Biochemist: The target is eukaryotic translation elongation factor 1 epsilon-1: MAAAAELSLLEKSLGLSKGNKYSAQGERQIPVLQTNNGPSLTGLTTIAAHLVKQANKEYLLGSTAEEKAIVQQWLEYRVTQVDGHSSKNDIHTLLKDLNSYLEDKVYLTGYNFTLADILLYYGLHRFIVDLTVQEKEKYLNVSRWFCHIQHYPGIRQHLSSVVFIKNRLYTNSH

The starting minibinder is: SEEEELEREVEERAEEATRKYGSEFDLSYEEAYELFKIVVRVLLRNKMFSFDTAYTIAKRLAQ

The predicted pose of the binder on its target:
């Protein structure tokens, strides 16, 4: 998903009524937002954090200092590790590690839904949509988390719903 | 203990980061050190993440 399209999706998920206009700079097409009376904002994570504040939803950046650091860590991970993948085969190492991380967590910070969950969901959508049933079972914690986020109010919007087969009743025979 | 070893490494890396980057923050040295301790501790507890992002994360938290 192009960065400007994702930022527009985020605006709607945050309940912002005004559409911003985004430009792109450089070979990597880094998004840029020109603010009315301030400096331009460059980069997905910088702009996303600005949008969260604009929507008066700063709690999505974390409540404690530790949670805020975890959120920022995942935002950097999204940009440096997820967005750097050009091949679906390369993503499986990431999914294995993420699956282990989520074993004891509901959300990326543990207990609280944050901007990290939103942006990682959007960044992984193109990979998760193409997983086989067997791969979804292999990455069970990722599948549980992704399924939960896609049903979180206002997040999925026009994105395709990814089907997760609970228990697969047809395989419950001996 | 492993927790004592973790905290010692956190303190060492946080002091190093504060010496290197602390003047770029509108914070006292001690305030920047405490900020870097929080960031470094989070990064060291998660094997998926690199210490190389510590400055970027700290800068975002300080604004």
């Amino acid at each position: 998903m192009a960065a400007a399209a994702e930022l527009s999706l985020l605006e709607k998920s945050l309940g912002l009524s005004k559409g911003n206009k985004y430009s792109a700079q450089g070979e990597r097409q880094i998004p840029v937002l020109q603010t009315n009376n301030g400096p331009s904002l460059t980069g997905l994570t910088t702009i996303a954090a600005h949008l969260v504040k604009q929507a008066n939803k700063e709690y999505l950046l974390g409540s404690t200092a530790e949670e805020k650091a975890i959120v920022q860590q995942w935002l950097e991970y999204r940009v440096t590790q997820v967005d750097g993948h050009s091949s679906k085969n390369d993503i499986h190492t990431l999914l294995k590690d993420l699956n282990s991380y989520l074993e004891d967590k509901v959300y990326l910070t543990g207990y609280n839904f944050t901007l990290a969950d939103i942006l990682l969901y959007y960044g992984l959508h193109r990979f998760i949509v193409d997983l086989t049933v067997q791969e979804k079972e292999k990455y069970l914690n990722v599948s549980r988390w992704f399924c939960h986020i896609q049903h979180y109010p206002g997040i999925r919007q026009h994105l395709s719903s990814v089907v997760f087969i609970k228990n697969r009743l047809y395989t419950n025979s001996h | 203990s492993e927790e004592e070893e973790l905290e010692r490494e956190v303190e060492e890396r946080a002091e190093e980061a504060t010496r290197k980057y602390g003047s770029e923050f509108d914070l006292s040295y001690e305030e920047a050190y405490e900020l870097f301790k929080i960031v470094v501790r989070v990064l060291l507890r998660n094997k998926m993440f690199s210490f190389d992002t510590a400055y970027t994360i700290a800068k975002r938290l300080a604004q």

How does it sit?

Structural biologist: Its second and third helices and their connecting loop lie against a helical patch of the target. Binder I38, V42, I57 and L61 cover the stretch from target A65 to Q73, while loop residues M48 and F49 reach target W74. Binder R45 and R60 form salt bridges with target E66 and E76. Every structure and binding effect here comes from computation, not experiment.

Biochemist: That design is our template, which each round modifies. What does R60→S do?

Structural biologist: This helix 3 arginine touches target Q72 and pairs with E76. The change is predicted to diminish binding. Serine keeps Q72 but loses the salt bridge, the likely cost.

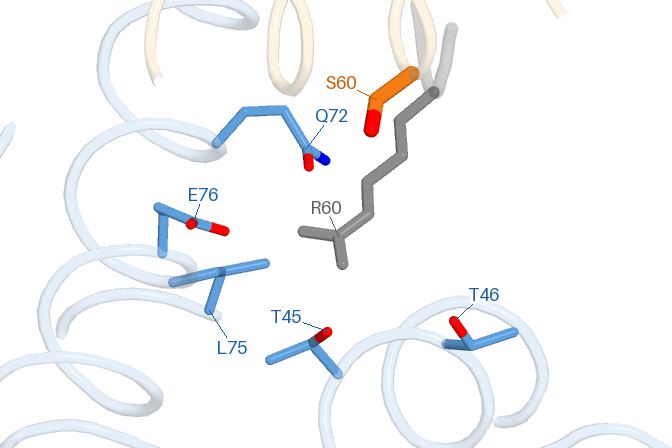
R60→S near target Q72 and E76, with the old side chain gray, the new one orange and target residues blue. The close-ups each come from a single predicted structure, whose polar contacts are dashed; the description keeps to bonds found in a majority of the models.

Biochemist: And L43→P + L61→V?

Structural biologist: L43, in helix 2, rests on target Q73, and L61, in helix 3, on K68, A69 and Q72. Predicted affinity is far lower. Proline only grazes Q73 and may distort the helix, while the shorter valine loses steady contact.

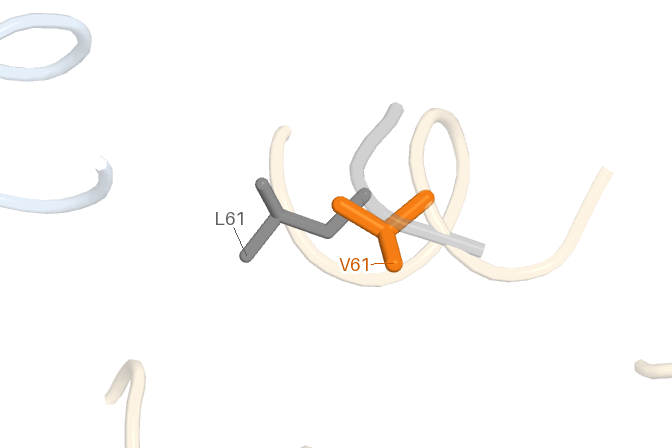
L61→V, with the old binder laid onto the new pose.

Biochemist: What about R60→E?

Structural biologist: This reverses the charge paired with target E76, and it underperforms badly in silico. Glutamate retains only Q72. Repulsion from E76 could explain why it fares worse than serine.

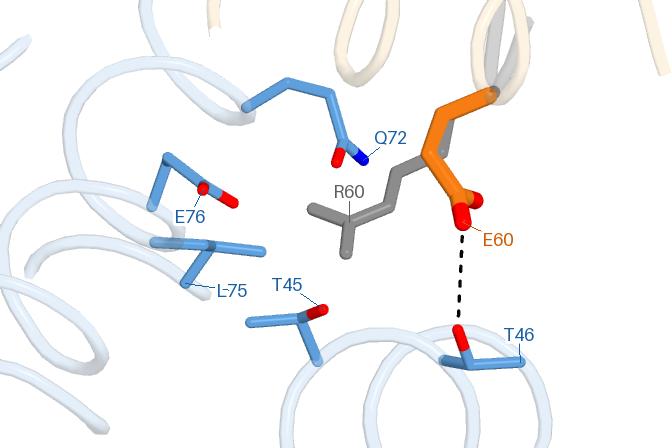
R60→E near target Q72 and E76.

Biochemist: F49→Y + I57→Y?

Structural biologist: F49 lies on target Q73 and W74, and I57, in helix 3, on Q72 and Q73. The pair is predicted to diminish binding sharply. The pose changes: Y49 has no steady partner, and Y57 meets target V106, R144 and H148. The original site may not accommodate the added bulk.

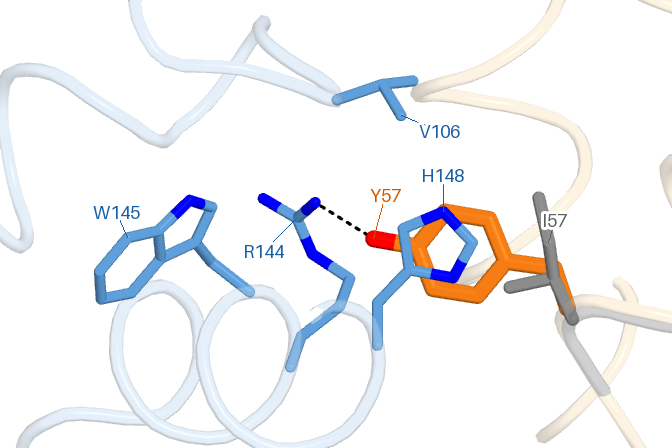
I57→Y near target V106, R144 and H148, with the old binder laid onto the new pose.

Biochemist: R60→N + L61→Y?

Structural biologist: These replace the partner of target E76 and the leucine over K68, A69 and Q72. Predicted affinity is much lower. No reliable pose emerges, so lost charge and crowding are only guesses.

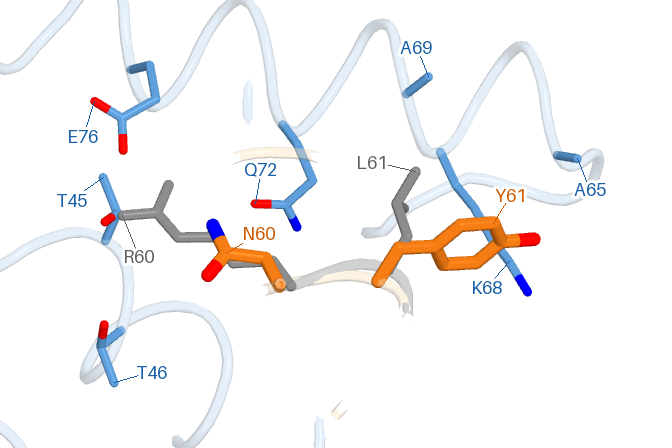
R60→N + L61→Y laid onto the template's pose, near target A69, Q72 and E76.

Biochemist: How about I57→Y + R60→Y?

Structural biologist: Both original residues touch target Q72, with R60 also bridging to E76. The variant greatly underperforms in silico. Its placement is uncertain, but two large rings may fit poorly, and neither supplies the positive charge.

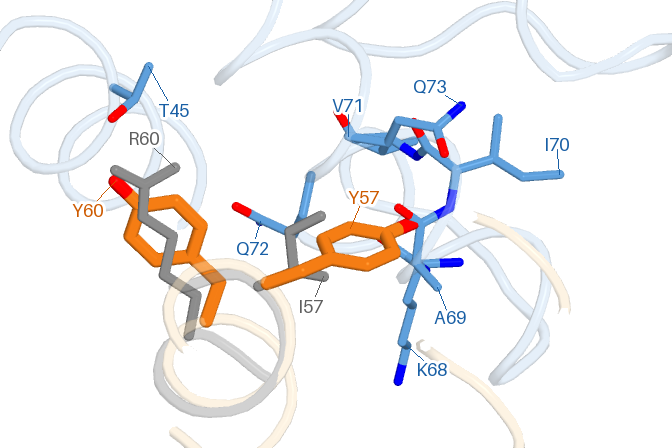
I57→Y + R60→Y laid onto the template's pose, near target Q72 and Q73.

Biochemist: And F49→T?

Structural biologist: Replacing the ring against target Q73 and W74 is predicted to diminish binding greatly. Threonine makes no steady contact, and binder M48 leaves target D97, L98 and Y101. The ring may help position the loop.

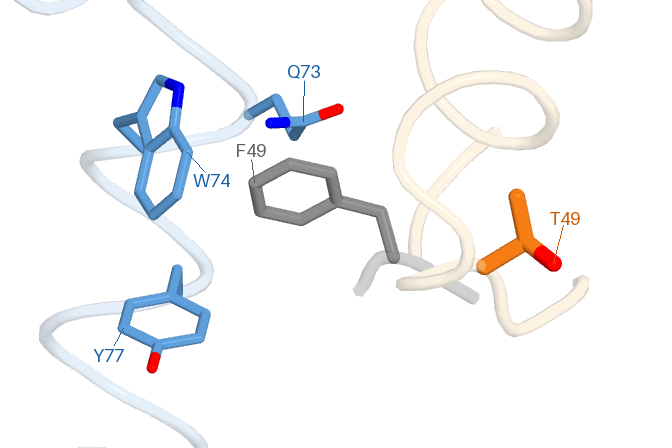
F49→T near target Q73, W74 and Y77.

Biochemist: N46→D?

Structural biologist: N46 sits late in helix 2, against target Y101. Predicted affinity is higher, so D46 enters the template. Aspartate still touches Y101, while binder M48 loses target L98. These contacts don't explain the gain.

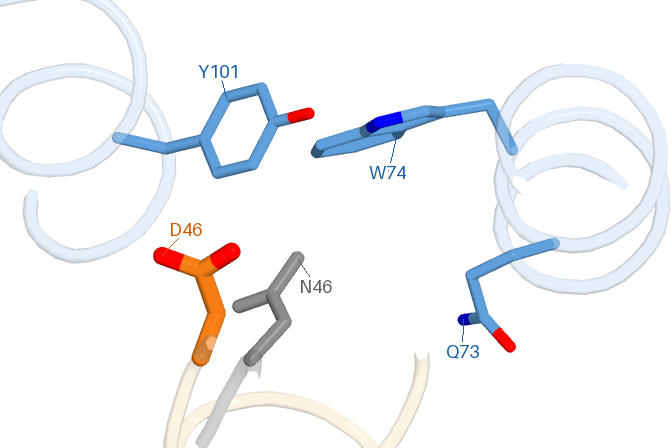
N46→D near target Q73, W74 and Y101.

Biochemist: What happens with L43→H + R60→N?

Structural biologist: The leucine touches target Q73, and the arginine Q72 and E76. In silico, the pair underperforms heavily. The binder has no dependable pose. Losing the arginine's charge is a plausible cause, though histidine may contribute.

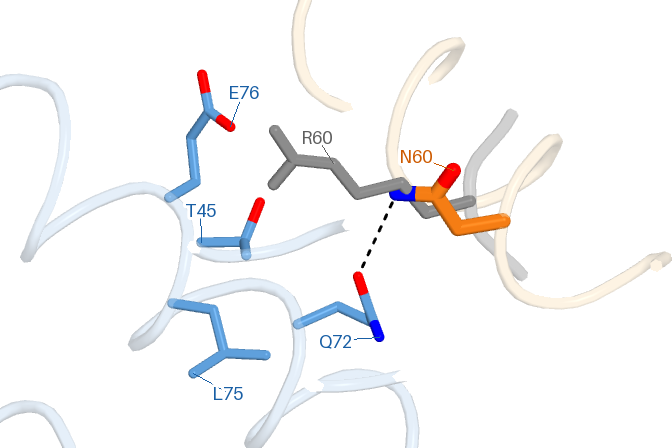
R60→N near target T45, Q72 and E76.

Biochemist: D52→E + T56→H?

Structural biologist: Both are in helix 3, where D52 has no steady target contact and T56 just brushes E76. Together they are predicted to boost binding, and both join the template. H56 lies against E76, and binder D46 gains a hydrogen bond to target Q73. Binder M48 also reaches Q73, while F49 loses its contacts and E52 makes no steady ones. The added polar interactions may help, but neither change can be credited alone.

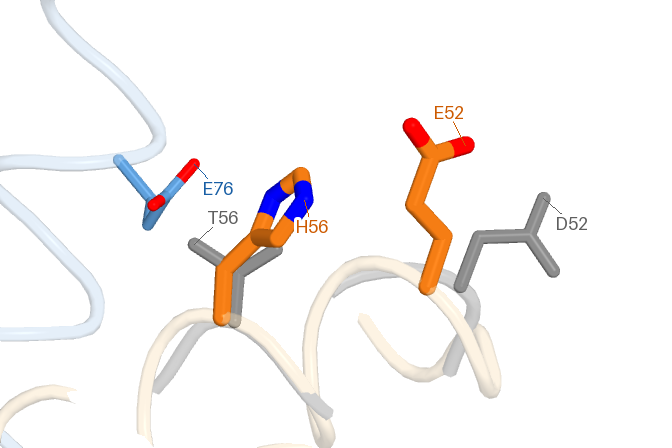
D52→E + T56→H near target E76.

Biochemist: V39→T + M48→F?

Structural biologist: V39, in helix 2, grazes target A69, and M48 now lies along Q73, W74 and Y77. Predicted affinity is far lower. No trustworthy pose remains; perhaps a rigid ring cannot follow that surface as methionine does.

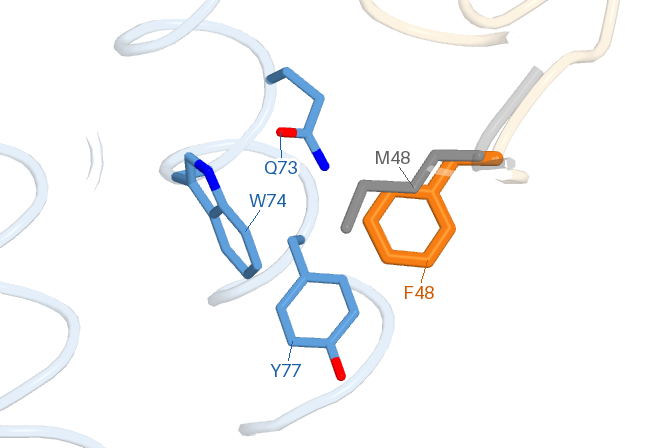
M48→F near target Q73, W74 and Y77.

Biochemist: And D46→L + M48→S?

Structural biologist: D46 hydrogen-bonds to target Q73 and touches Y101, while M48 covers Q73, W74 and Y77. This is predicted to diminish binding severely. Leucine touches Q73 and Y101 without the hydrogen bond. Serine makes one to Q73 but abandons both aromatic residues, probably a poor trade.

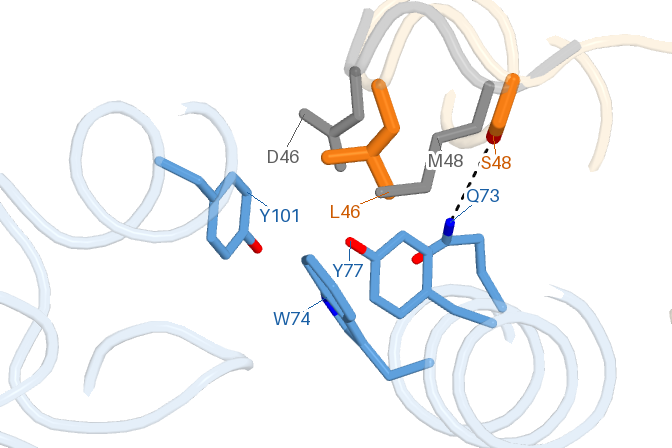
D46→L + M48→S near target Q73, W74, Y77 and Y101.

Biochemist: E24→D?

Structural biologist: E24, in helix 1, has no steady target contact. Predicted affinity is essentially unchanged, and the template stays. Aspartate also lies off the interface and keeps the charge, which likely explains it.

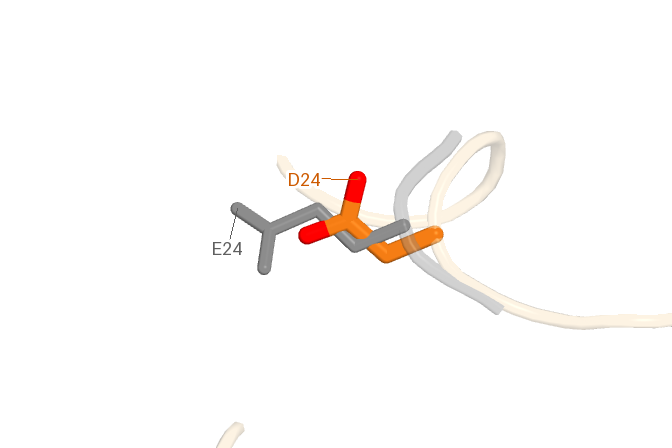
E24→D, with no target residue close enough to draw.

Biochemist: D46→N + M48→L?

Structural biologist: These alter the residues meeting target Q73 and Y101, and Q73, W74 and Y77, respectively. The variant underperforms by a wide margin in silico. Asparagine keeps aspartate's contacts, but leucine misses W74. Both may matter, since round 8 already favors aspartate.

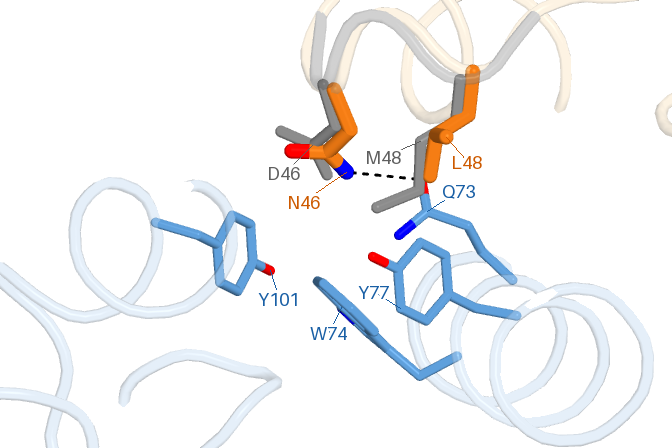
D46→N + M48→L near target Q73, W74, Y77 and Y101.

Biochemist: What about L43→M + M48→L?

Structural biologist: Both original residues touch target Q73, and M48 also reaches W74 and Y77. Predicted affinity is again much lower. M43 only skims Q73, yet L48 keeps methionine's partners, W74 included. Losing W74 therefore cannot be a general explanation; leucine's branched shape may simply fit less well.

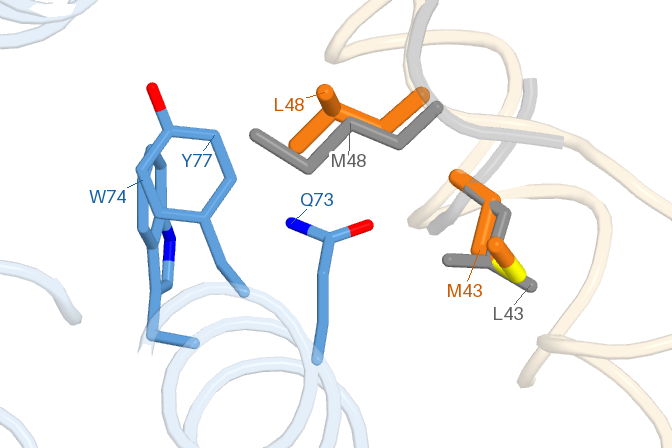
L43→M + M48→L near target Q73, W74 and Y77.

Biochemist: L43→G + H56→T?

Structural biologist: L43 rests on target Q73, and H56 on E76. The pair outperforms the template in silico and is carried forward. The glycine's backbone hydrogen-bonds to Q73, while the restored threonine hardly reaches E76. Glycine usually destabilizes helices, but here it may let the glutamine approach the main chain.

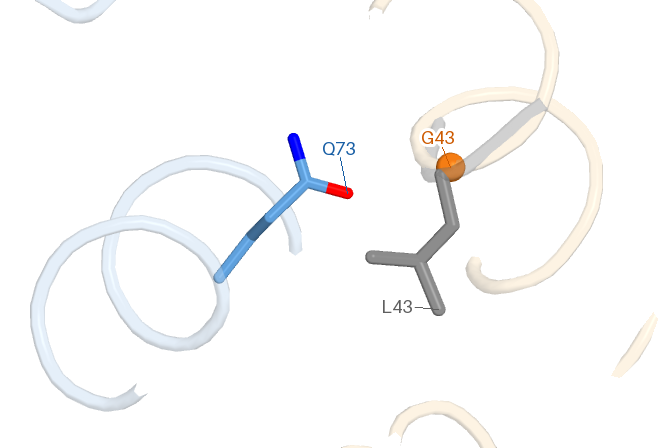
L43→G near target Q73.

Biochemist: And R13→K + G43→L?

Structural biologist: R13, in helix 1, has no steady target contact, and G43 bonds to target Q73. This is predicted to diminish binding, so the template stays. Leucine leans on Q73, but the hydrogen bonds from binder positions 43 and 46 vanish. K13 remains off the interface, so losing glycine is the likelier cause.

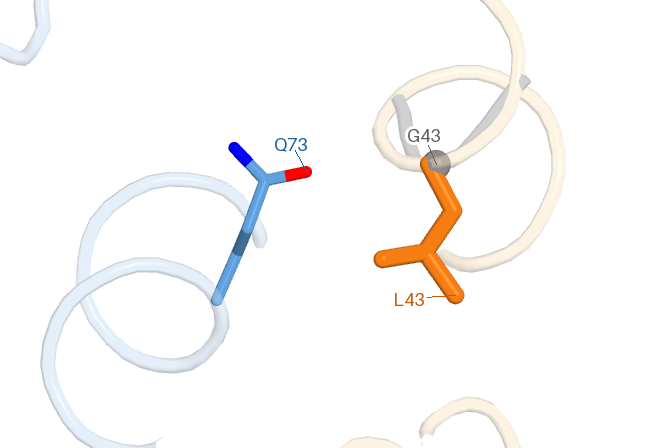
G43→L near target Q73.

Biochemist: D46→P + L61→V?

Structural biologist: D46 bonds to target Q73 and touches Y101, while L61 covers K68, A69 and Q72. Predicted affinity is far lower. Proline touches W74 and Y101 but loses the hydrogen bond, and valine falls short of Q72. Either loss, or helix strain from proline, could be responsible.

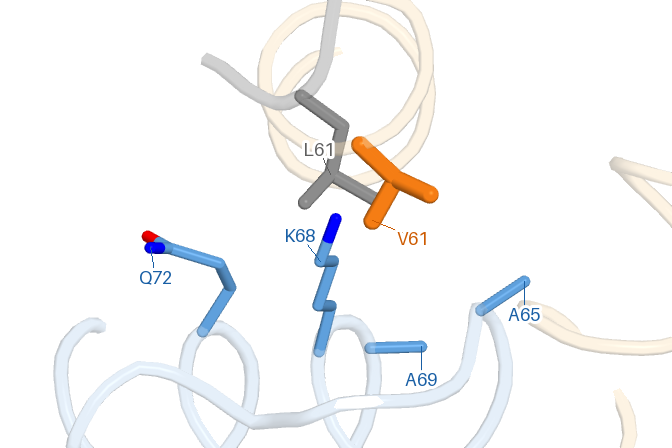
L61→V near target A65, K68, A69 and Q72.

Biochemist: Which design comes out best overall?

Structural biologist: The round 16 template, carrying L43→G + N46→D + D52→E: SEEEELEREVEERAEEATRKYGSEFDLSYEEAYELFKIVVRVGLRDKMFSFETAYTIAKRLAQ

Its predicted affinity is far higher than the starting design's, and its interface is modelled with confidence.

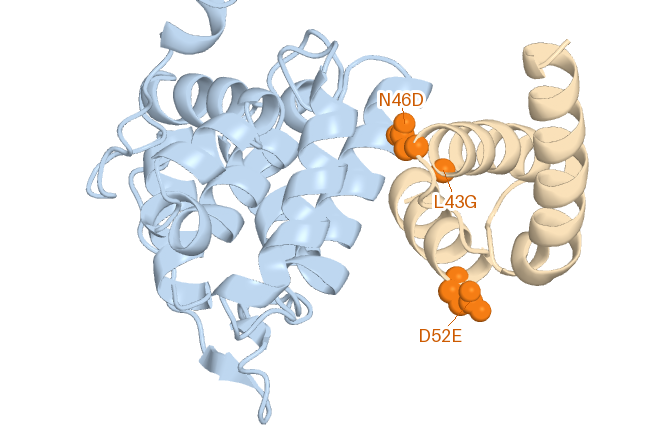
The final complex, with the target pale blue, the binder pale orange and side chains that differ from the start as orange spheres.

Biochemist: So what does this target want from a binder?

Structural biologist: The predictions favor nonpolar side chains at binder I38, V42, I57 and L61 along the target helix, flanked by arginines at 45 and 60 for target E66 and E76. Of those, only R60 is changed alone, and I38, V42 and R45 are never varied. Around target Q73, they favor glycine at binder 43 and aspartate at 46, both making hydrogen bonds.

In the binder's loop, flexible M48 seems to suit target W74 and Y77, though it is only ever replaced alongside another change. F49 is worth keeping, even without steady contact in the final model. E52 has no demonstrated benefit of its own.

The predictions argue against neutral or acidic residues at binder 60 and threonine at 49. On the weaker evidence of paired changes, they also disfavor proline in helix 2, tyrosine at 57 or 61, valine at 61 and replacing M48.